# Interface edits in a minibinder against a Nitrospirota glutamyl-tRNA amidotransferase

A helical surface rich in charged and polar side chains is a demanding binding site, because groups that give up water need suitable partners and nonpolar surface is scarce. The site examined here, on a glutamyl-tRNA amidotransferase from Nitrospirota, posed this problem to a 67-residue minibinder. Arginines, lysines, glutamates and amides surrounded only a few hydrophobic side chains.

Target sequence, possibly a single domain of the protein: MDILKKINEDLVTSMKSKEEGSGLRTSTLRMIKSAIKNAEIAKRGKGEITEEDITGVLSTMVKQRKESVEQYLKANRNDLAEKENKEIEIIQKYLPEQLSAEEVDEIIRATIQEAGITGAKDMGRLMKELMPKVKGKADGKLVSQRVKEILTPNS

Starting binder sequence: HLTPAQRERVEYKRKNTLEALRVAKAKLYKAINKGSSGKIMKKKRKLKKIIKILKKIIAILEAMLAQ

Computed backbone of the complex, before any changes:
């Protein structure tokens, strides 16, 4: 199922709903569509938008909102933080299920083997190969930390 | 009484303006959290003006869409 197709279907459903919170859901879904359109425009002439691209857009939207939550909570604006958290919940529906630390480790080790990576000098290449596999499914800090630990064990 | 094409363009502009508003509000609260130096207070005032303008633009675009 195309992630964009699901977003469009849910937008139609949300517009017809009289359920509490449907206005925020509709607004958030429309913002998602606008963000995807901006990414399509930015990709101009480099191929069609992929589900990987869409996942990257959604992940960025979540990251930005989490940063806003941090600032709002520091300023004792729980009302603003709550709205951002509700938007995060809506966006995360379209992101893949999050990987456990064990699952992240498995992907890292498999990618090392597949790519023939032998050490820390290949870190950049390994991250390039990993990002499509973990984008939207794992915290980038977690992935980077595990890569470093795996490539430089007990030195 | 916007045409479908005109409505799409107005909606697109509205959504981009809403995102700019989100960014400006986040920057404002980041500045609030940093304190009260003269430089920071000047930045807060600038951001408040930007937010006010963005809200006016959004209201205009929403009024266009309501027709």
């Amino acid at each position: 199922m195309d992630i964009l197709k699901k977003i469009n279907e849910d937008l139609v459903t949300s517009m017809k709903s009289k359920e509490e919170g449907s206005g925020l859901r509709t607004s958030t879904l429309r913002m998602i569509k606008s963000a995807i359109k901006n990414a399509e425009i930015a990709k101009r002439g480099k191929g069609e938008i992929t589900e990987e691209d869409i996942t990257g857009v959604l992940s960025t939207m979540v990251k930005q909102r989490k940063e806003s939550v941090e600032q709002y909570l520091k300023a004792n604006r729980n009302d603003l933080a709550e709205k951002e958290n509700k938007e995060i919940e809506i966006i995360q529906k379209y992101l893949p299920e999050q990987l456990s630390a064990e699952e992240v480790d498995e992907i890292i080790r498999a990618t090392i083997q597949e790519a023939g990576i032998t050490g820390a000098k290949d870190m950049g290449r390994l991250m390039k190969e990993l990002m499509p596999k973990v984008k939207g499914k794992a915290d980038g800090k977690l992935v980077s930390q595990r890569v470093k630990e795996i490539l430089t064990p007990n030195s | 009484h916007l045409t479908p094409a005109q409505r799409e363009r107005v909606e697109y502009k509205r959504k981009n303006t809403l995102e700019a508003l989100r960014v400006a509000k986040a920057k404002l609260y980041k500045a609030i959290n940093k304190g009260s130096s003269g430089k920071i207070m000047k930045k807060k005032r600038k951001l408040k003006k930007i937010i006010k303008i963005l809200k006016k633009i959004i209201a205009i675009l929403e009024a266009m869409l309501a027709q």

All structures and all statements about binding below came from computation, not experiment. Every edit lay in the binder's first helix, which ran along the site. Each mutant was made from the best design so far, called the reference, and compared with it. The starting design was the initial reference.

## Y12H and N33Y

The mutant carrying Y12H and N33Y was predicted to bind far worse. In the reference, binder Y12 lay against target N38 and hydrogen-bonded to it, while binder N33 hydrogen-bonded to both the backbone and side chain of target Q71 and rested on target K74. The mutant could not be placed reliably, so its contacts were unknown. Histidine has less reach than tyrosine, and a tyrosine ring cannot mimic a small amide, so either edit may have broken polar contacts. Neither was kept.

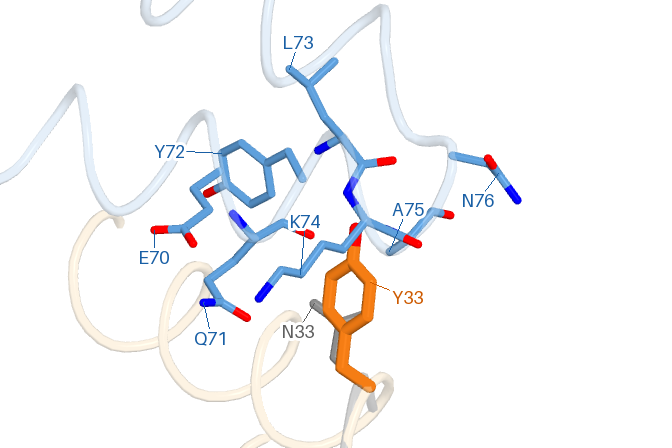
Binder edit N33Y, overlaid on the reference pose near target Q71, K74 and A75, with the old side chain in gray, the new one in orange and target residues in blue. In every panel, a dashed line is a polar contact in that particular model; only those that persist from model to model count as bonds in the text.

## L18I and E19L

Together, L18I and E19L were strongly disfavored by the calculation. Binder L18 had made a hydrophobic contact with target M31, and binder E19 had formed a salt bridge with target R65. No dependable arrangement emerged for the mutant. Isoleucine retains hydrophobicity with a different shape, whereas leucine at position 19 removes the negative charge altogether. The lost charge was a plausible cause, but the effects could not be separated, and the reference stood.

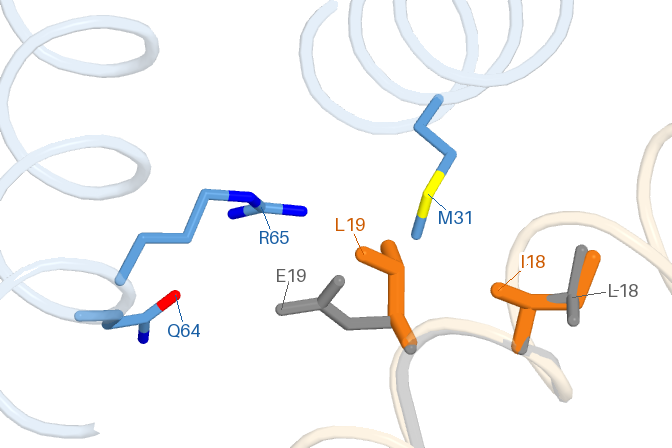
Binder edits E19L and L18I, overlaid on the reference pose beside target M31, Q64 and R65.

## E19K and Y29E

Combining E19K with Y29E was predicted to diminish binding sharply. Binder Y29 had nestled among target Y72, A75, R77 and L80, with a hydrogen bond to that arginine. The mutant's position was uncertain, but glutamate would probably cover this partly nonpolar patch poorly, even with a positive charge nearby. Lysine at binder position 19 would also turn attraction to target R65 into repulsion. Both edits were dropped.

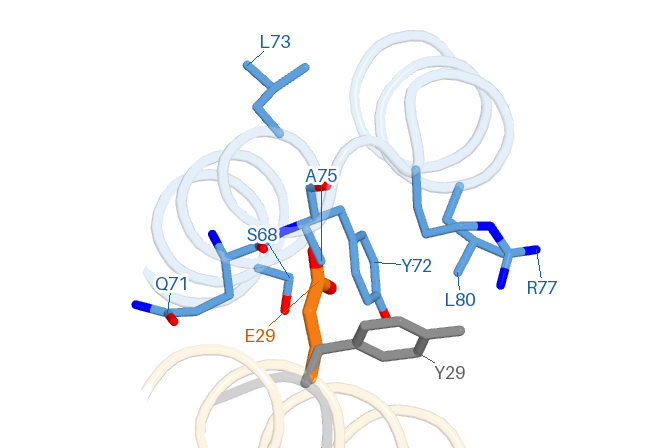
Binder edit Y29E, superimposed on the reference pose among target Y72, A75, R77 and L80.

## Y12N and R22Y

The pair Y12N and R22Y was predicted to be very harmful. Binder R22 had lain against target R65, despite their like charges, and formed salt bridges with target E84 and E87. Tyrosine would relieve the repulsion but forfeit both bridges, and asparagine at binder position 12 would offer target N38 less surface than tyrosine had. These remained inferences, since the mutant yielded no trustworthy complex. The reference was retained.

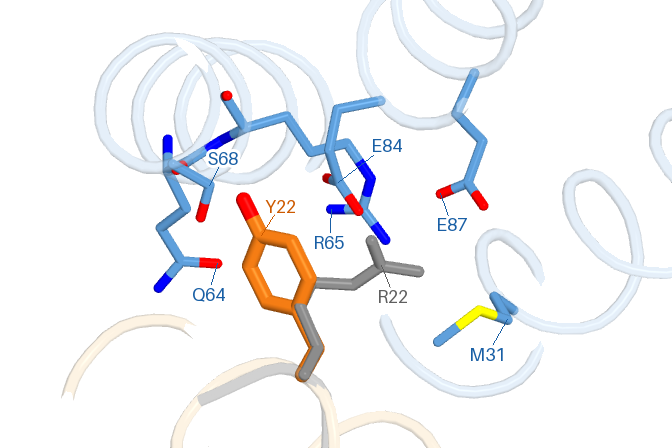
Binder edit R22Y, laid onto the reference pose near target R65, S68, E84 and E87.

## Y29L

On its own, Y29L was strongly disfavored by the calculation. Tyrosine had contacted target Y72, A75, R77 and L80, whereas the leucine mutant had no well-defined binding mode. This single edit showed that hydrophobic character alone did not satisfy binder position 29 in the model. Leucine lacks both the broad, flat ring and the hydroxyl of tyrosine, and this comparison could not distinguish the two losses. Y29 was retained in the binder.

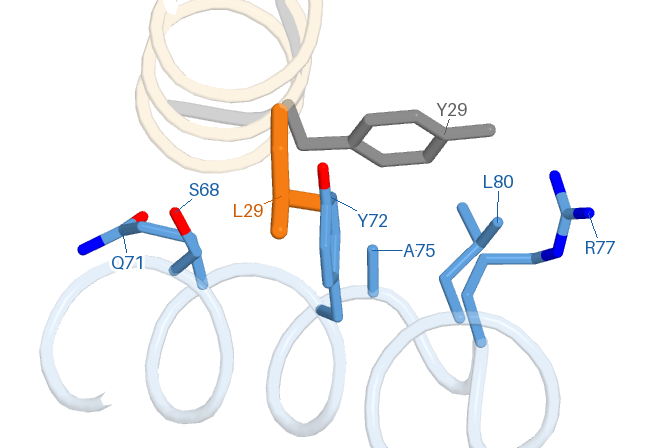
Binder edit Y29L, overlaid on the reference pose with target Y72, A75, R77 and L80.

## E11K and E19N

With E11K and E19N, the design was predicted to bind much worse. Binder E11 had lacked a persistent partner, while binder E19 had paired with target R65. The mutant's contacts could not be established. Removing two acids and adding a lysine probably suited this arginine- and lysine-rich surface poorly. Three different replacements of binder E19 had now accompanied large predicted losses, though always alongside another edit. The reference did not change.

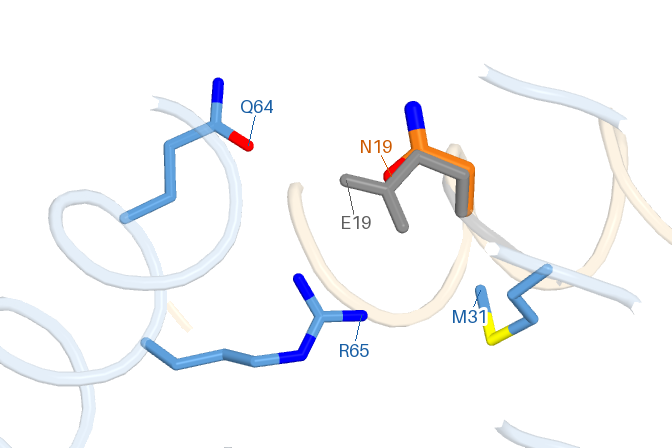
Binder edit E19N, superimposed on the reference pose beside target M31, Q64 and R65.

## Y12T and L18N

The edits Y12T and L18N were predicted to diminish binding. The original binder side chains had rested on target N38 and M31, respectively, and the mutant's placement was too uncertain to assign new contacts. Threonine is much shorter than tyrosine, and polar asparagine is a poor partner for methionine. Both also have modest helix propensity, so weaker packing or a less stable helix could have contributed. Neither edit was carried forward.

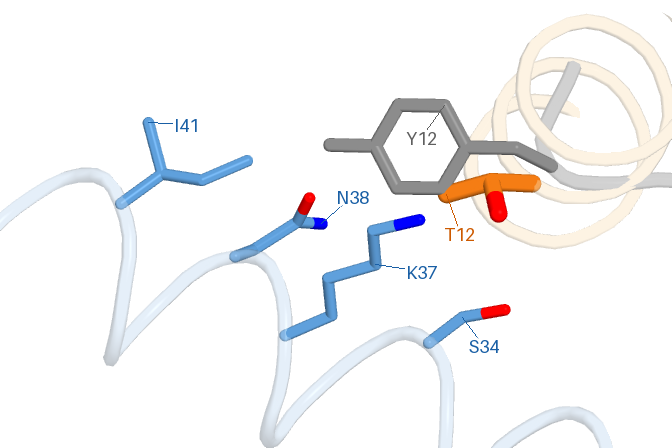
Binder edit Y12T with target S34, K37, N38 and I41.

## K15H and N33Q

The calculation disfavored the mutant bearing K15H and N33Q. Binder K15 had stretched across target R30, M31 and S34, and binder N33 had hydrogen-bonded to target Q71. What the new side chains touched was unresolved. Glutamine preserves the amide but extends it by a methylene, which may have spoiled the hydrogen-bond geometry. A rigid histidine ring at position 15 could equally have fitted poorly, and both edits were set aside.

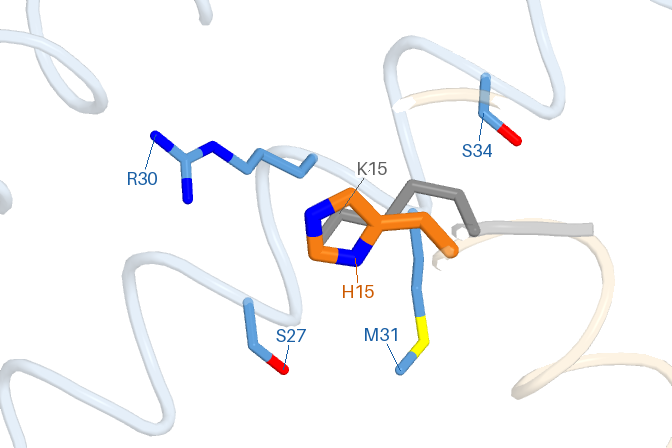
Binder edit K15H with target S27, R30, M31 and S34.

## E8R and K30Q

Introducing E8R and K30Q was predicted to be highly harmful. In the reference, binder E8 formed a salt bridge with target K37, and binder K30 leaned on target Q71. The mutant did not settle into a reliable position. Arginine at position 8 would face a like charge, which offered one explanation, although a contribution from K30Q could not be excluded. The starting design remained the reference.

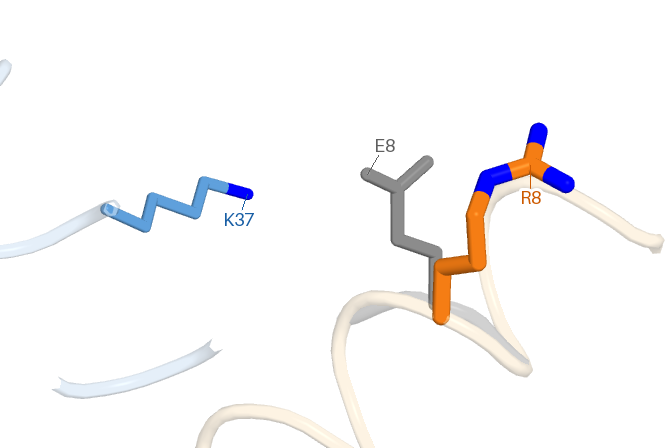
Binder edit E8R, laid onto the reference pose next to target K37.

## Y29E and N33W

The Y29E and N33W mutant was predicted to bind far worse. These binder positions, a helical turn apart, had jointly engaged target Q71, Y72, K74, A75, R77 and L80. No credible geometry was obtained after the change. Glutamate removed the ring at position 29, and tryptophan put a bulky ring where a compact amide had hydrogen-bonded, so both parts of this contact may have suffered. The edits were discarded.

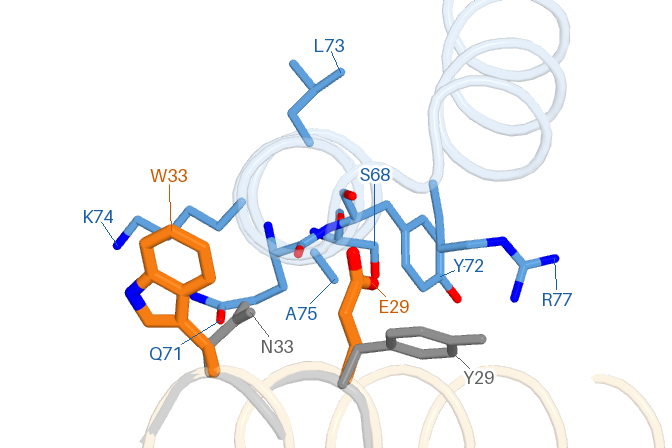
Binder edits Y29E and N33W, overlaid on the reference pose near target Q71, Y72, K74, A75 and R77.

## E11G and N33K

Pairing E11G with N33K was heavily disfavored by the calculation. Of the two original binder residues, only N33 had made stable target contacts, and those of the mutant could not be determined. Lysine cannot both donate and accept hydrogen bonds as an amide does, and it would bring positive charge near target K74. Glycine at position 11 may also have loosened the helix or removed a useful charge. The reference was unchanged.

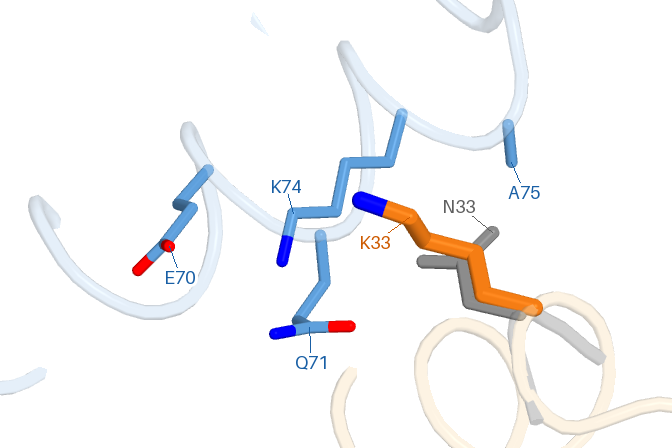
Binder edit N33K, superimposed on the reference pose with target E70, Q71, K74 and A75.

## R14L and K25M

The edits R14L and K25M were predicted to boost binding greatly. Their direct contacts explained little of this. Neither arginine nor leucine at binder position 14 held a lasting contact, and binder M25 only grazed target Y72 and L80, where lysine had grazed the tyrosine alone. Elsewhere, new packing appeared between binder E11 and target R30, binder Y12 and target S34, and binder R22 and target E84. The salt bridge from binder E8 to target K37 was lost.

Removing two positive charges may have let the helix settle better against the target's basic residues, but neither edit could be credited individually. The mutant became the reference, carrying both forward.

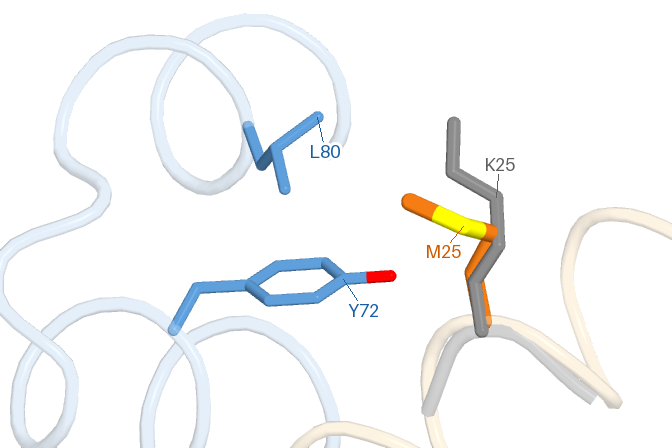
Binder edit K25M with target Y72 and L80.

## N33V

The single edit N33V was predicted to be very harmful. Valine still touched target K74 and also reached target A75, but the hydrogen bonds to the backbone and side chain of target Q71 were gone. Nonpolar contact apparently could not compensate for them. This isolated a cost at binder position 33, consistent with the paired mutants that had placed tyrosine, glutamine, tryptophan or lysine there. Asparagine was kept.

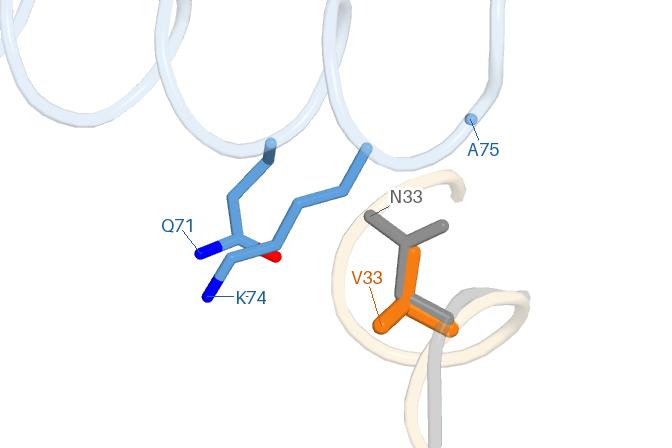
Binder edit N33V with target Q71, K74 and A75.

## K15G

The K15G mutant was predicted to bind better. In the reference, binder K15 pressed against target R30 and M31, holding its positive charge close to the arginine. Glycine only brushed target R30, M31 and S34, but its neighbors gained contacts. Binder Y12 made a backbone hydrogen bond with target S34, binder L14 met target R30, and binder L18 reached target S27. Binder E11 lost its packing against target R30.

Glycine usually destabilizes a helix, so relief of repulsion and a closer approach probably outweighed that cost. The earlier histidine would have retained bulk here, although its pairing with N33Q obscured its own effect. K15G joined R14L and K25M in the new reference.

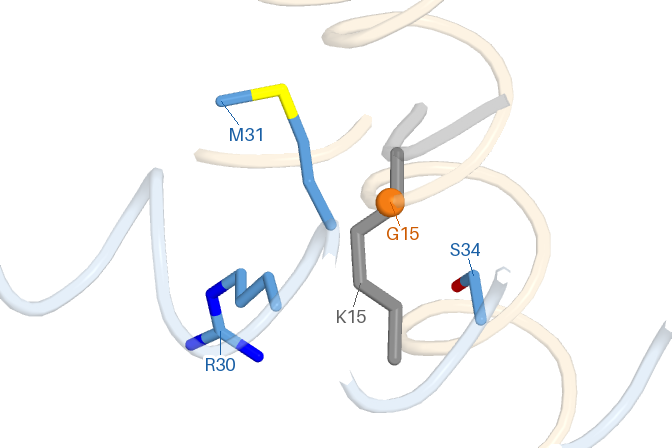
Binder edit K15G with target R30, M31 and S34.

## A5E

The edit A5E was predicted to be harmless but brought no clear gain. Neither alanine nor glutamate at this position, near the binder's amino terminus, engaged the target consistently. Added negative charge apparently mattered little this far from the interface, and the edit was not adopted.

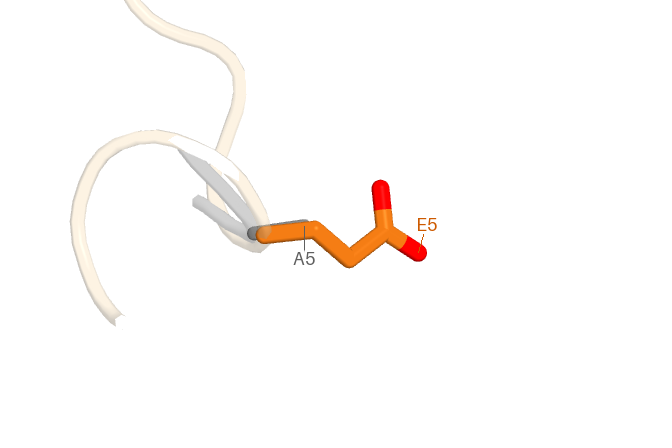
Binder edit A5E, with no target residue near enough to be drawn.

## M25I and Y29F

The combination of M25I and Y29F was neither favored nor disfavored by the calculation. Binder M25 had by now come to rest on target L80, whereas isoleucine contacted target Y72. Binder F29 preserved the packing against target Y72, A75, R77 and L80 but lacked the hydrogen bond to the arginine. Set beside Y29L, this suggested that the aromatic ring mattered more than the hydroxyl, although the background differed and M25I could have masked a loss. The reference stayed in place.

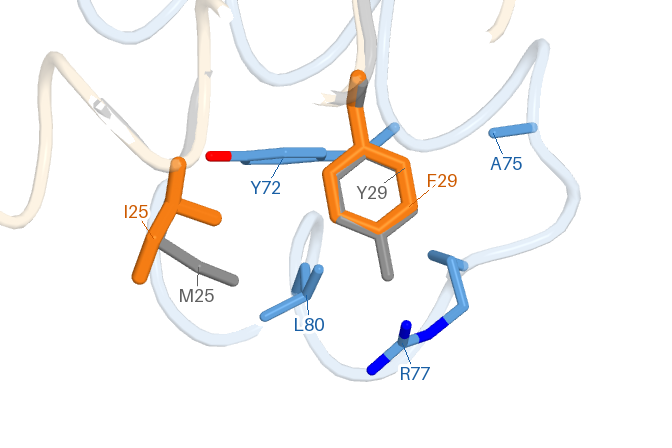
Binder edits Y29F and M25I with target Y72, A75, R77 and L80.

## Y12I

With Y12I, the design was predicted to bind about as well as the reference. Isoleucine kept the backbone hydrogen bond with target S34 and the packing against target S34 and K37. It gave up the packing and hydrogen bond to target N38 and gained contact with target K33. Tyrosine therefore seemed dispensable in this background. The earlier histidine, asparagine and threonine mutants may have offered too little nonpolar surface, or may have suffered from their accompanying edits. Y12I was not carried forward.

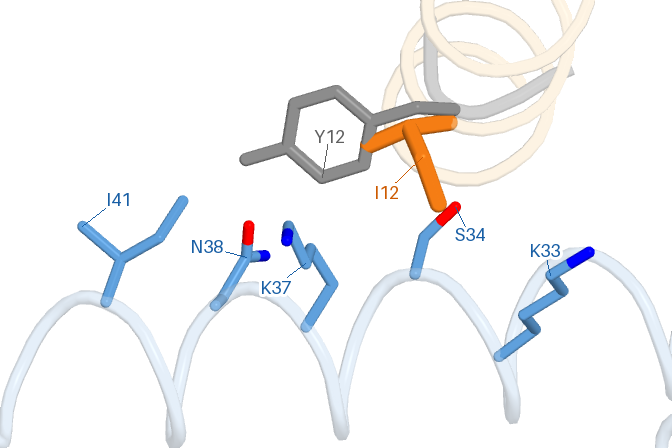
Binder edit Y12I with target K33, S34, K37, N38 and I41.

## The design carrying R14L, K15G and K25M

The best design overall combined R14L, K15G and K25M. It was predicted to bind far better than the starting design, and its interface was modelled with confidence.

Final binder sequence: HLTPAQRERVEYKLGNTLEALRVAMAKLYKAINKGSSGKIMKKKRKLKKIIKILKKIIAILEAMLAQ

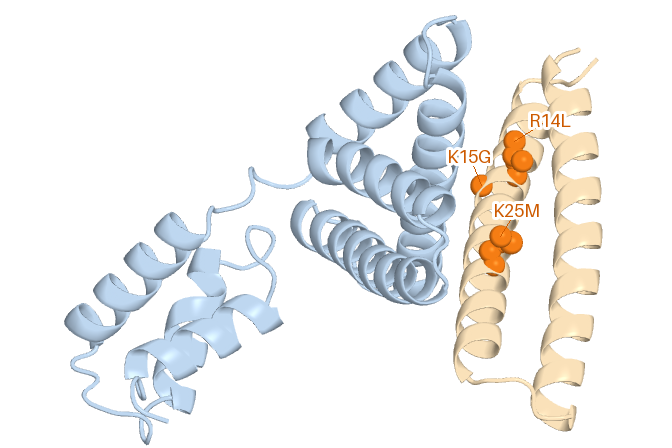
The whole final complex, with the target in pale blue, the binder in pale orange and the positions of R14L, K15G and K25M as orange spheres.

## What the predictions favored at this site

The clearest preferences lay at binder positions 29 and 33. The predictions favored an aromatic ring at 29, against target Y72, A75, R77 and L80, and asparagine at 33, hydrogen-bonded to target Q71. In the middle of the helix, the favored designs kept an acid at 19 opposite target R65 and arginine at 22 opposite target E84, although neither was edited alone. Binder N16 and A26 hydrogen-bonded to target N38 and Y72, respectively, but were never varied.

Near target R30 and M31, the calculation preferred glycine to lysine at binder position 15. It was flanked by leucines at 14 and 18, while binder E11 formed a salt bridge with target R30 in the final model. Position 12 accepted tyrosine or isoleucine, and position 25 accepted methionine or, alongside Y29F, isoleucine.

The predictions argued against losing the ring at 29, replacing the short amide at 33, disturbing the central salt bridges or presenting extra positive charge to the target's basic side chains. They favored a helix that kept its matched polar contacts and surrounded them with small or hydrophobic residues.